# Side-chain swaps in a minibinder against a Fluviicola sigma factor sensor

The target is the sensor of ECF-type sigma factor from Fluviicola, or possibly one domain of it.

Target sequence: MIQKLIWILLPLAFATNVFGQDDKEKEDKIEALKVGFITKELNLTTSEAEKFWPIYNEMDGKMKELRQICRKINQELRESEDKISNDDARKKLNTLFENDQKELDLKKEYSEKFIKIIGEKRSLKLLSLEHEFRRALLDRLKDRRGGEHPDKKSHGKP

Starting binder: MSREVIEKLKRAYLRIVYLVERIGDEGISLEVERKVKGIVREVAAEPGVPRELIEFFEKVANALENADALYVALFVLAEKIREHEEALQ

The predicted pose of the binder on its target:
Amino acid sequence: MIQKLIWILLPLAFATNVFGQDDKEKEDKIEALKVGFITKELNLTTSEAEKFWPIYNEMDGKMKELRQICRKINQELRESEDKISNDDARKKLNTLFENDQKELDLKKEYSEKFIKIIGEKRSLKLLSLEHEFRRALLDRLKDRRGGEHPDKKSHGKP
Amino acid sequence: MSREVIEKLKRAYLRIVYLVERIGDEGISLEVERKVKGIVREVAAEPGVPRELIEFFEKVANALENADALYVALFVLAEKIREHEEALQ
């Protein structure tokens, strides 16, 4: 049911996608699909959506900052090719743990804010909807395996 | 470009999609990144692959740090492979 809805909506977002469209515009369209998906699956009223989305976007921005720290550490590890010192490895490990704690604290803080707007049950459901949206995008990508064709009968090639 | 090469590109694309399927919010692990970049090197070494397609595969490998950018790069790559396949017909 949820995957079917994303399947229908995702092609519409790219239906006018002609050759040469900017990657930034496509990223914006994916974000808009996420907003539409979550609004629909939580059955947000107009009033609820007006209160919910600014708070969600604030949380999402803070989460992205924390995740960037993790990605930077992973990039430095790739560039060092295992030549990192034990002292530096310990510092990076501690930074990752501190970052994980901050993410948990953010999730807890914002869950209380969401509960005040949409209640406990829908706040719990929100936690799964991001994974479900990501899953729907990945399922669509598997169907776009480099030239899907109506007459193909290919079986699991990978 | 031959149909055999097209099928190799489709397999490479799909291997990348399955590898990134497990990306969490924390980004891609070092192991997944290494495997994706290895696949892209295989594509770049394959005789008969148009330079344009190699560049789109490289764009995917360079987008691994950002899930939205990665999904866009994969959608574009799939479209480019499809366009080259249709040109053979």

Every structure and every change in binding here is a prediction, not a measurement.

## Binder helices 4 and 2

Trial 1 swaps Glu79Tyr in helix 4. The starting design, our template, has no reliable modelled placement on the target, so Glu79 has no assignable partners. The variant leads to a loss in predicted affinity. Tyr79 cannot be placed either, so contacts do not explain the cost of trading an acid for a ring.

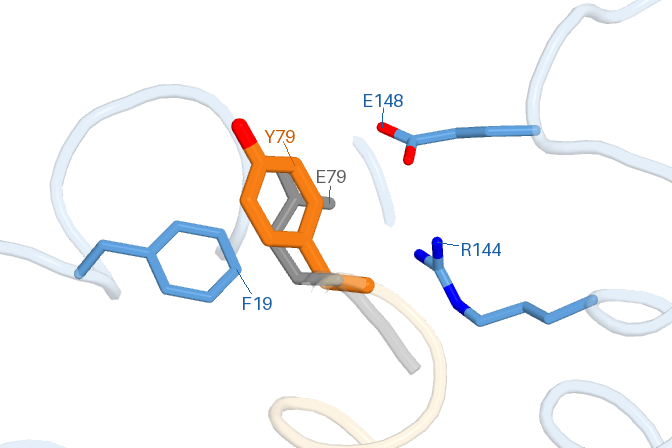
Glu79Tyr, with the old side chain in gray, the new one in orange, and target Phe19, Arg144 and Glu148 in blue. These views use one predicted model apiece and draw its polar contacts as dashes; the text goes by what most predictions agree on, which may be fewer bonds.

Trial 2 puts a larger, polar ring into helix 4 with Val72His, again without known partners for the old residue. With this swap, the binder may well bind the target less avidly. The modelled complex stays uncertain, so a poor fit for histidine is only a guess.

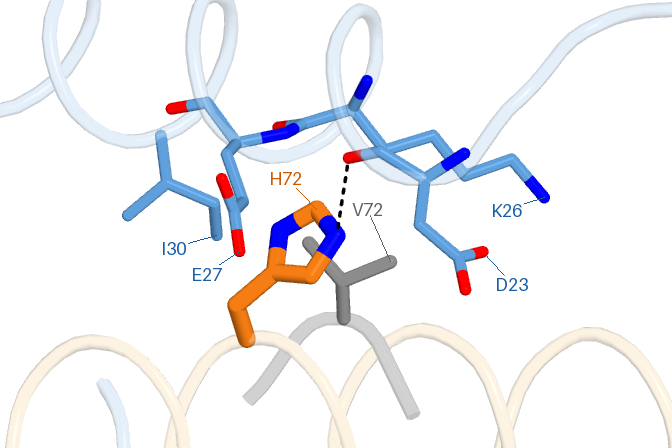
Val72His with target Asp23, Lys26, Glu27 and Ile30.

Trial 3 combines Phe75Glu and Lys80Ile in helix 4, where neither old residue has trustworthy contacts. The pair is predicted to leave this binder less able to bind the target. No clear placement emerges, and the effect of losing an aromatic ring cannot be separated from that of losing a positive charge.

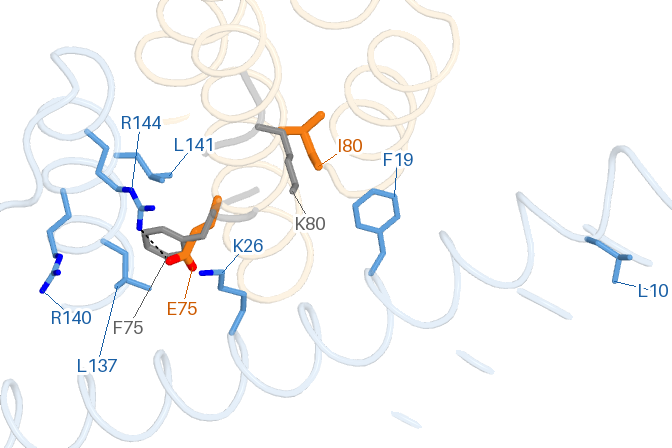
Phe75Glu and Lys80Ile with target residues including Lys26, Leu137, Arg140 and Leu141.

Trial 4 pairs Leu30Glu in helix 2 with Val72Lys, replacing two hydrophobic residues whose partners are unresolved. Put simply, the binder is expected to stick less tightly. Its placement remains unclear. Charges are costly to bury, which might count against either swap.

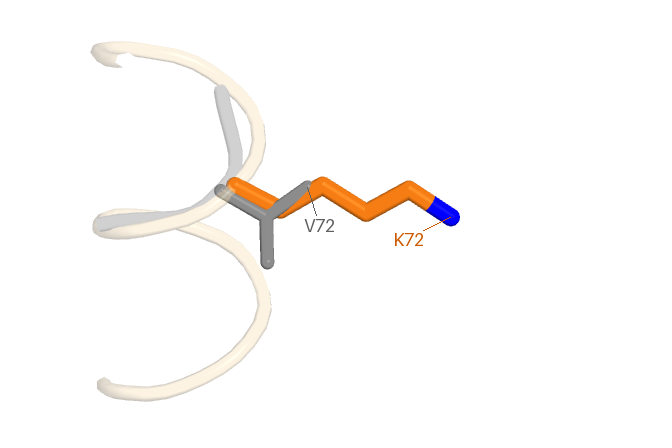
Val72Lys, with the old binder laid onto the new pose and no target residue near enough to draw.

Trial 5 returns to the binder's unplaced Glu79 with Glu79Phe. The predicted effect on binding is a probable impairment. There are still no dependable contacts, but tyrosine and phenylalanine both fall short, suggesting that this position dislikes a bulky ring or misses its charge.

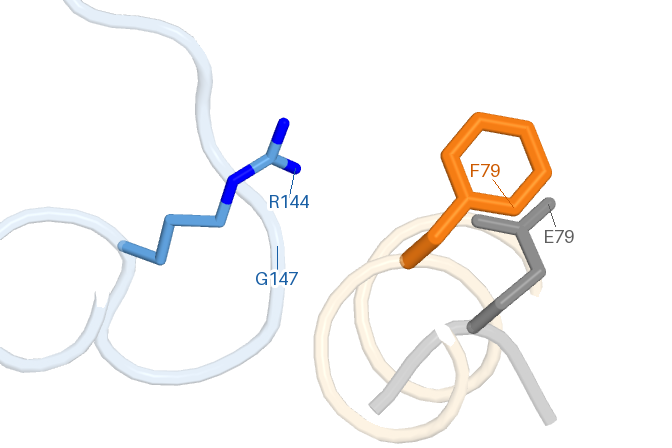
Glu79Phe with target Arg144 and Gly147.

Trial 6 tries Glu85Leu near the end of helix 4, where the glutamate's partners are likewise unknown. If it is introduced, the computed verdict is improvement. The binder now takes a definite position, although Leu85 makes no lasting contact with the target. The benefit may be indirect, perhaps through a steadier helix. Glu85Leu joins the template.

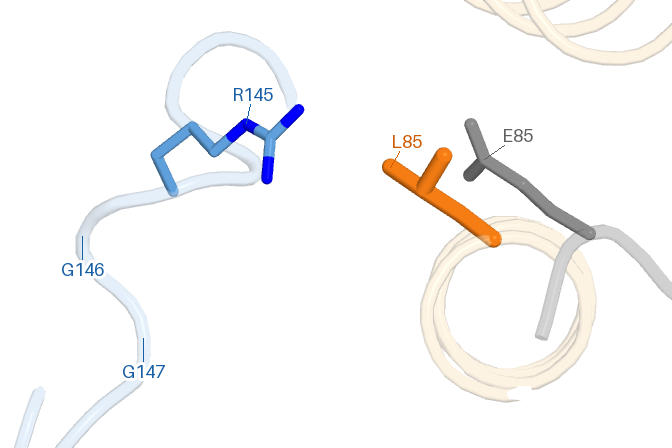
Glu85Leu with target Arg145, Gly146 and Gly147.

## Binder helices 3 and 1

Trial 7 makes Phe56Leu in helix 3, at a residue with no consistent hold on the target. The result is a large loss in predicted affinity. The model no longer settles on a placement. Phe56 may support the binder's own core, where the smaller leucine could leave a gap.

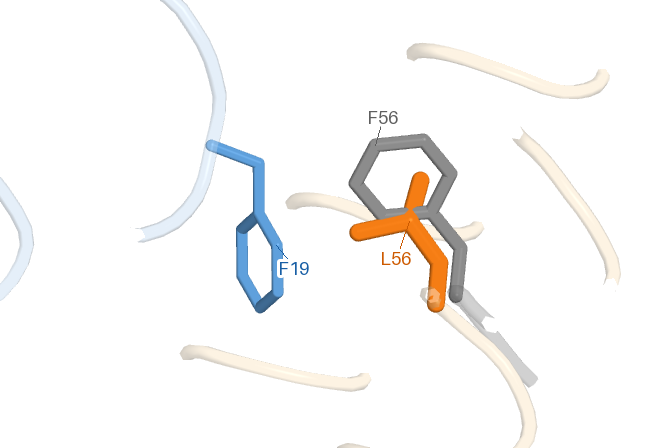
Phe56Leu laid onto the earlier design's pose, with target Phe19.

Trial 8 is Glu21Tyr in helix 1. The glutamate forms salt bridges with target Arg135 and Lys142 and rests against Leu138. With tyrosine there, the binder may well bind far less avidly, and its modelled position becomes unreliable. A neutral ring cannot replace those charge pairs, which is the likely cause.

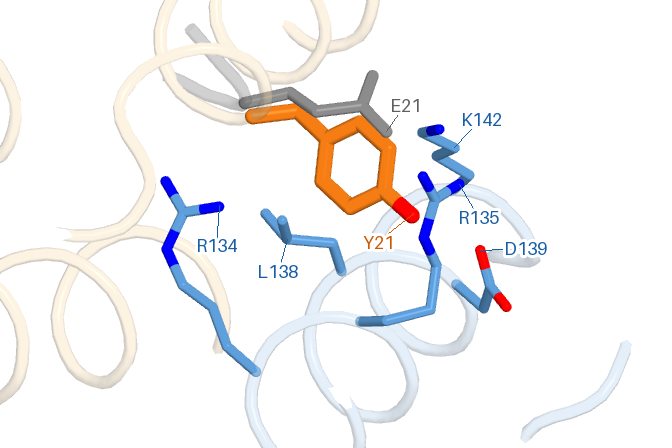
Glu21Tyr laid onto the earlier design's pose, with target residues including Arg135, Leu138 and Lys142.

Trial 9, Ile23Ala, trims a helix 1 residue whose link to target Arg134 is a backbone hydrogen bond. The variant is predicted to be less able to bind. Ala23 keeps no regular contact, while target Arg134 now makes a backbone hydrogen bond with binder Gly24 and lies against binder Tyr71. The isoleucine's bulk may have helped hold this part of the helix in place.

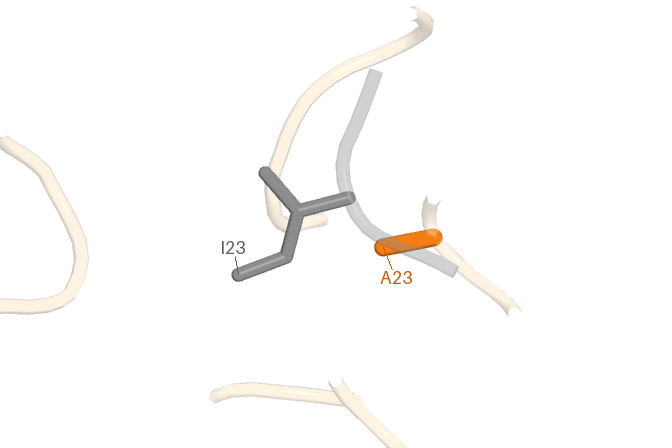
Ile23Ala, with the old binder laid onto the new pose and no target residue within drawing range.

Trial 10 combines Gly24Asn in helix 1 with Glu79Asp in helix 4. Neither old residue engages the target consistently in the template. Put simply, the pair is predicted to make the binder stick far more tightly. Asn24 hydrogen-bonds to target Arg134 and leans on Leu138, while Asp79 forms a salt bridge with target Lys26.

The whole binder also shifts. Its Val20 meets target Leu138, and its Asp25 and Lys59 pair with target Arg135 and Asp23, respectively. Binder Asp68 escapes the like charge of target Glu31, and binder Phe75 leaves target Phe14. Better charge matching across the face plausibly helps, but neither swap can take the credit alone. Both enter the template.

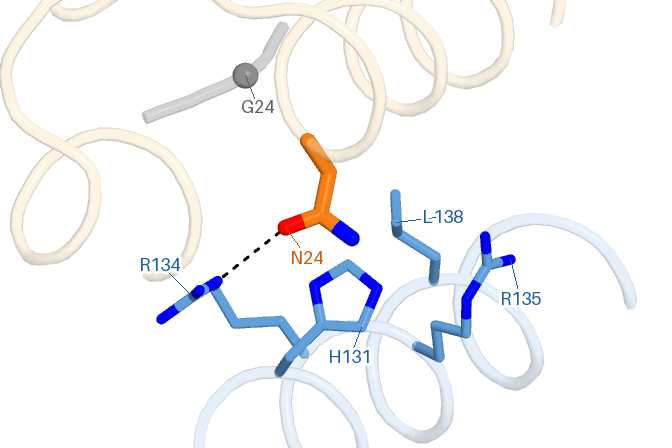
Gly24Asn, with the old binder laid onto the new pose beside target His131, Arg134, Arg135 and Leu138.

## The target-facing side of helix 4

Trial 11 is Val72Gly, removing a side chain that sits against target Asp23 and Glu27. The forecast for binding is a probable impairment. Gly72 only grazes target Lys26 and Ile30, and binder Asn24 loses its hydrogen bond to target Arg134. Glycine offers little surface and tends to loosen helices. Given the earlier histidine result, a compact hydrophobic residue seems to suit this spot.

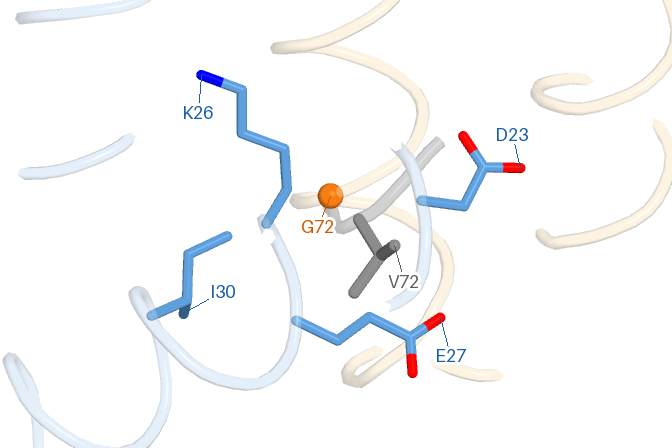
Val72Gly with target Asp23, Lys26, Glu27 and Ile30.

Trial 12 makes Phe75Met. The ring nestles among target Lys26, Ile30, Leu137, Arg140 and Leu141. If methionine is introduced, the computed verdict is severe impairment. No trustworthy placement survives. A broad, rigid ring probably spans these two helical stretches of the target in a way that a thin, flexible chain cannot.

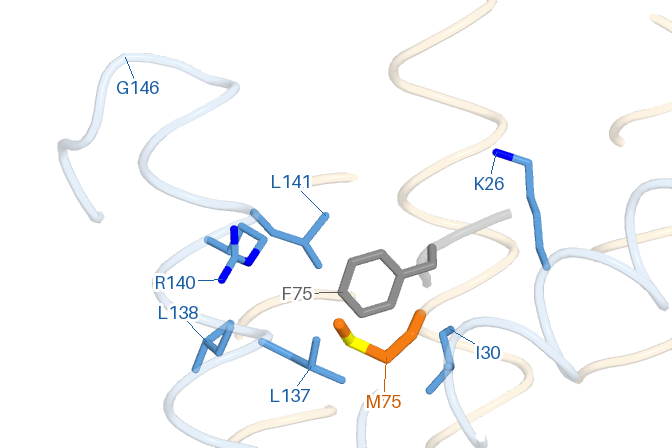
Phe75Met with target residues including Lys26, Ile30, Leu137, Arg140 and Leu141.

Trial 13 makes Tyr71Met, replacing a ring that lies across target Arg134, Leu137, Leu138 and Leu141. Predicted affinity comes out at about parity. Met71 keeps all of these but Leu141. Nearby packing is reshuffled: binder Ala67 gains target Arg134, for example, while binder Phe75 loses target Arg140. Hydrophobic bulk appears sufficient here, and the template keeps Tyr71.

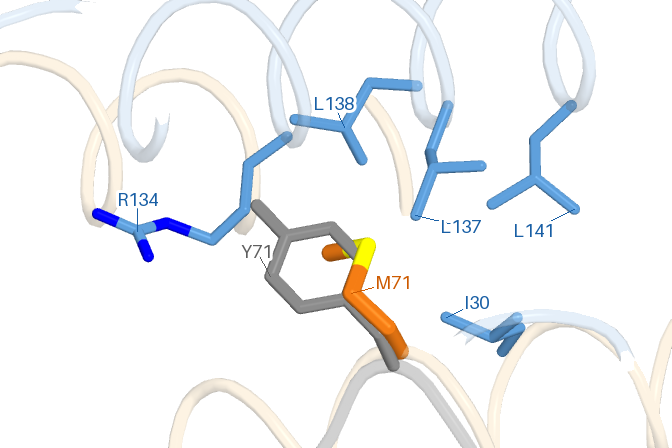
Tyr71Met with target Ile30, Arg134, Leu137, Leu138 and Leu141.

Trial 14 joins Asp68Lys with Ala78Leu. Asp68 has a salt bridge to target Lys64, and Ala78 tucks against target Arg145. With both swaps, the binder may well bind much less avidly, and the modelled complex becomes uncertain. Lysine facing lysine could repel, and leucine could crowd the alanine's space, but the trial does not separate the two.

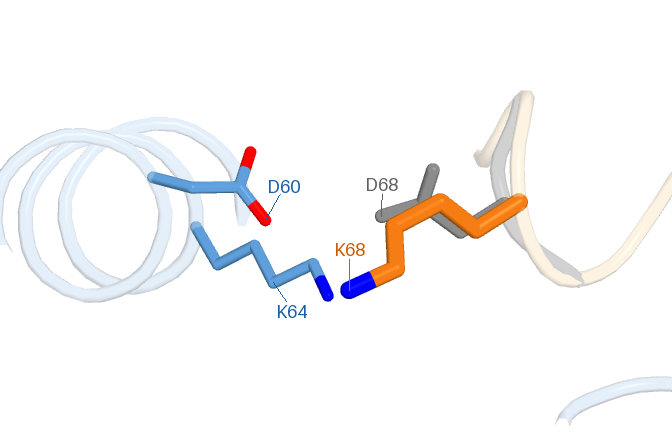
Asp68Lys laid onto the earlier design's pose, with target Asp60 and Lys64.

## Along the target's arginine-rich helix

Trial 15 tries Asn24Leu, where the asparagine hydrogen-bonds to target Arg134 and touches Leu138. The variant is predicted to leave the binder about as able to bind as before. Leu24 lies against target His131, Arg134, Arg135 and Leu138, and binder Asp68 gains a salt bridge to target Arg134. These contacts may offset the missing hydrogen bond. Asn24 stays in the template.

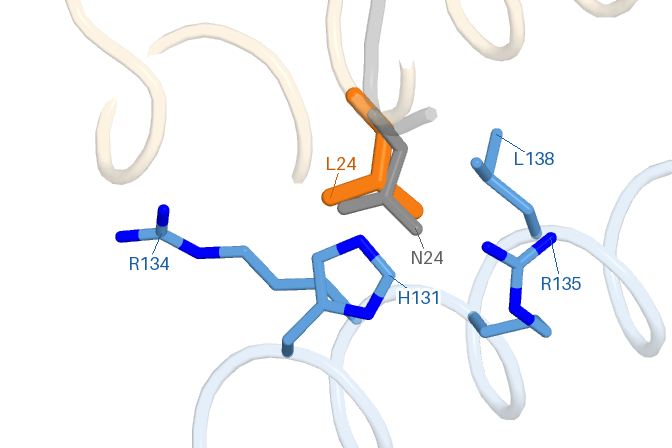
Asn24Leu with target His131, Arg134, Arg135 and Leu138.

Trial 16 reverses a charge in helix 4 with Arg82Asp. The arginine only brushes target Arg145 and Glu148. Put simply, the swap is expected to make the binder stick more tightly. Asp82 forms salt bridges with target Arg144 and Arg145, which presumably outweigh its closeness to the acidic Glu148.

Helix 1 adjusts too. Binder Val17 trades target Leu141 for Leu138, binder Tyr13 loses a hydrogen bond to the backbone of target Leu141, and binder Asn24 now rests on target Arg134 without hydrogen-bonding to it. The swap is kept.

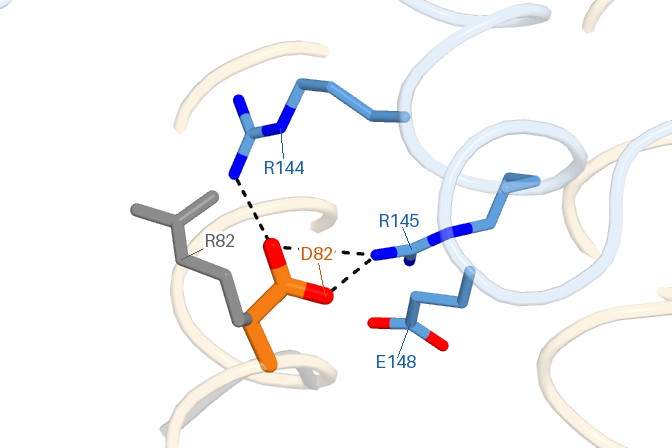
Arg82Asp with target Arg144, Arg145 and Glu148.

## The whole interface

The best design in the series carries Gly24Asn, Glu79Asp, Arg82Asp and Glu85Leu. Its predicted binding is far better than the start's, and its interface is modelled with confidence.

Final binder: MSREVIEKLKRAYLRIVYLVERINDEGISLEVERKVKGIVREVAAEPGVPRELIEFFEKVANALENADALYVALFVLADKIDEHLEALQ

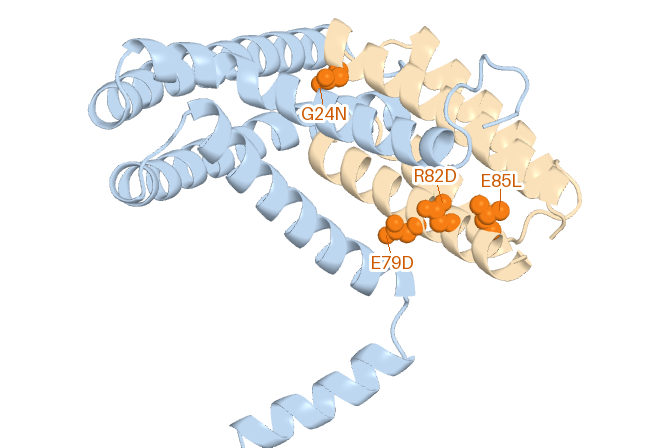
The final complex, with the target in pale blue, the binder in pale orange and side chains that differ from the start as orange spheres.

The predictions favor a hydrophobic center over target Ile30, Leu137, Leu138 and Leu141. On the binder, that means an aromatic ring at 75, a sizeable side chain such as tyrosine or methionine at 71, and a compact valine beside them at 72. Binder Val17, Val20 and Leu74 extend the patch, and position 24 accepts asparagine or leucine.

Around that center, they favor acids facing the target's basic residues. Binder Glu21 pairs with target Arg135 and Lys142, Asp25 with target Arg135, Asp68 with target Lys64, Asp79 with target Lys26 and Arg144, and Asp82 with target Arg144 and Arg145.

They also favor keeping binder Ile23, Phe56 and Leu85, whose contributions seem indirect. The swaps to avoid are those that put a ring in place of the acid at 21 or 79, methionine at 75, or glycine or histidine at 72. Lysine at 68 or 72, glutamate at 30 or 75, leucine at 78 and isoleucine at 80 are also suspect, though each appears only alongside a second swap.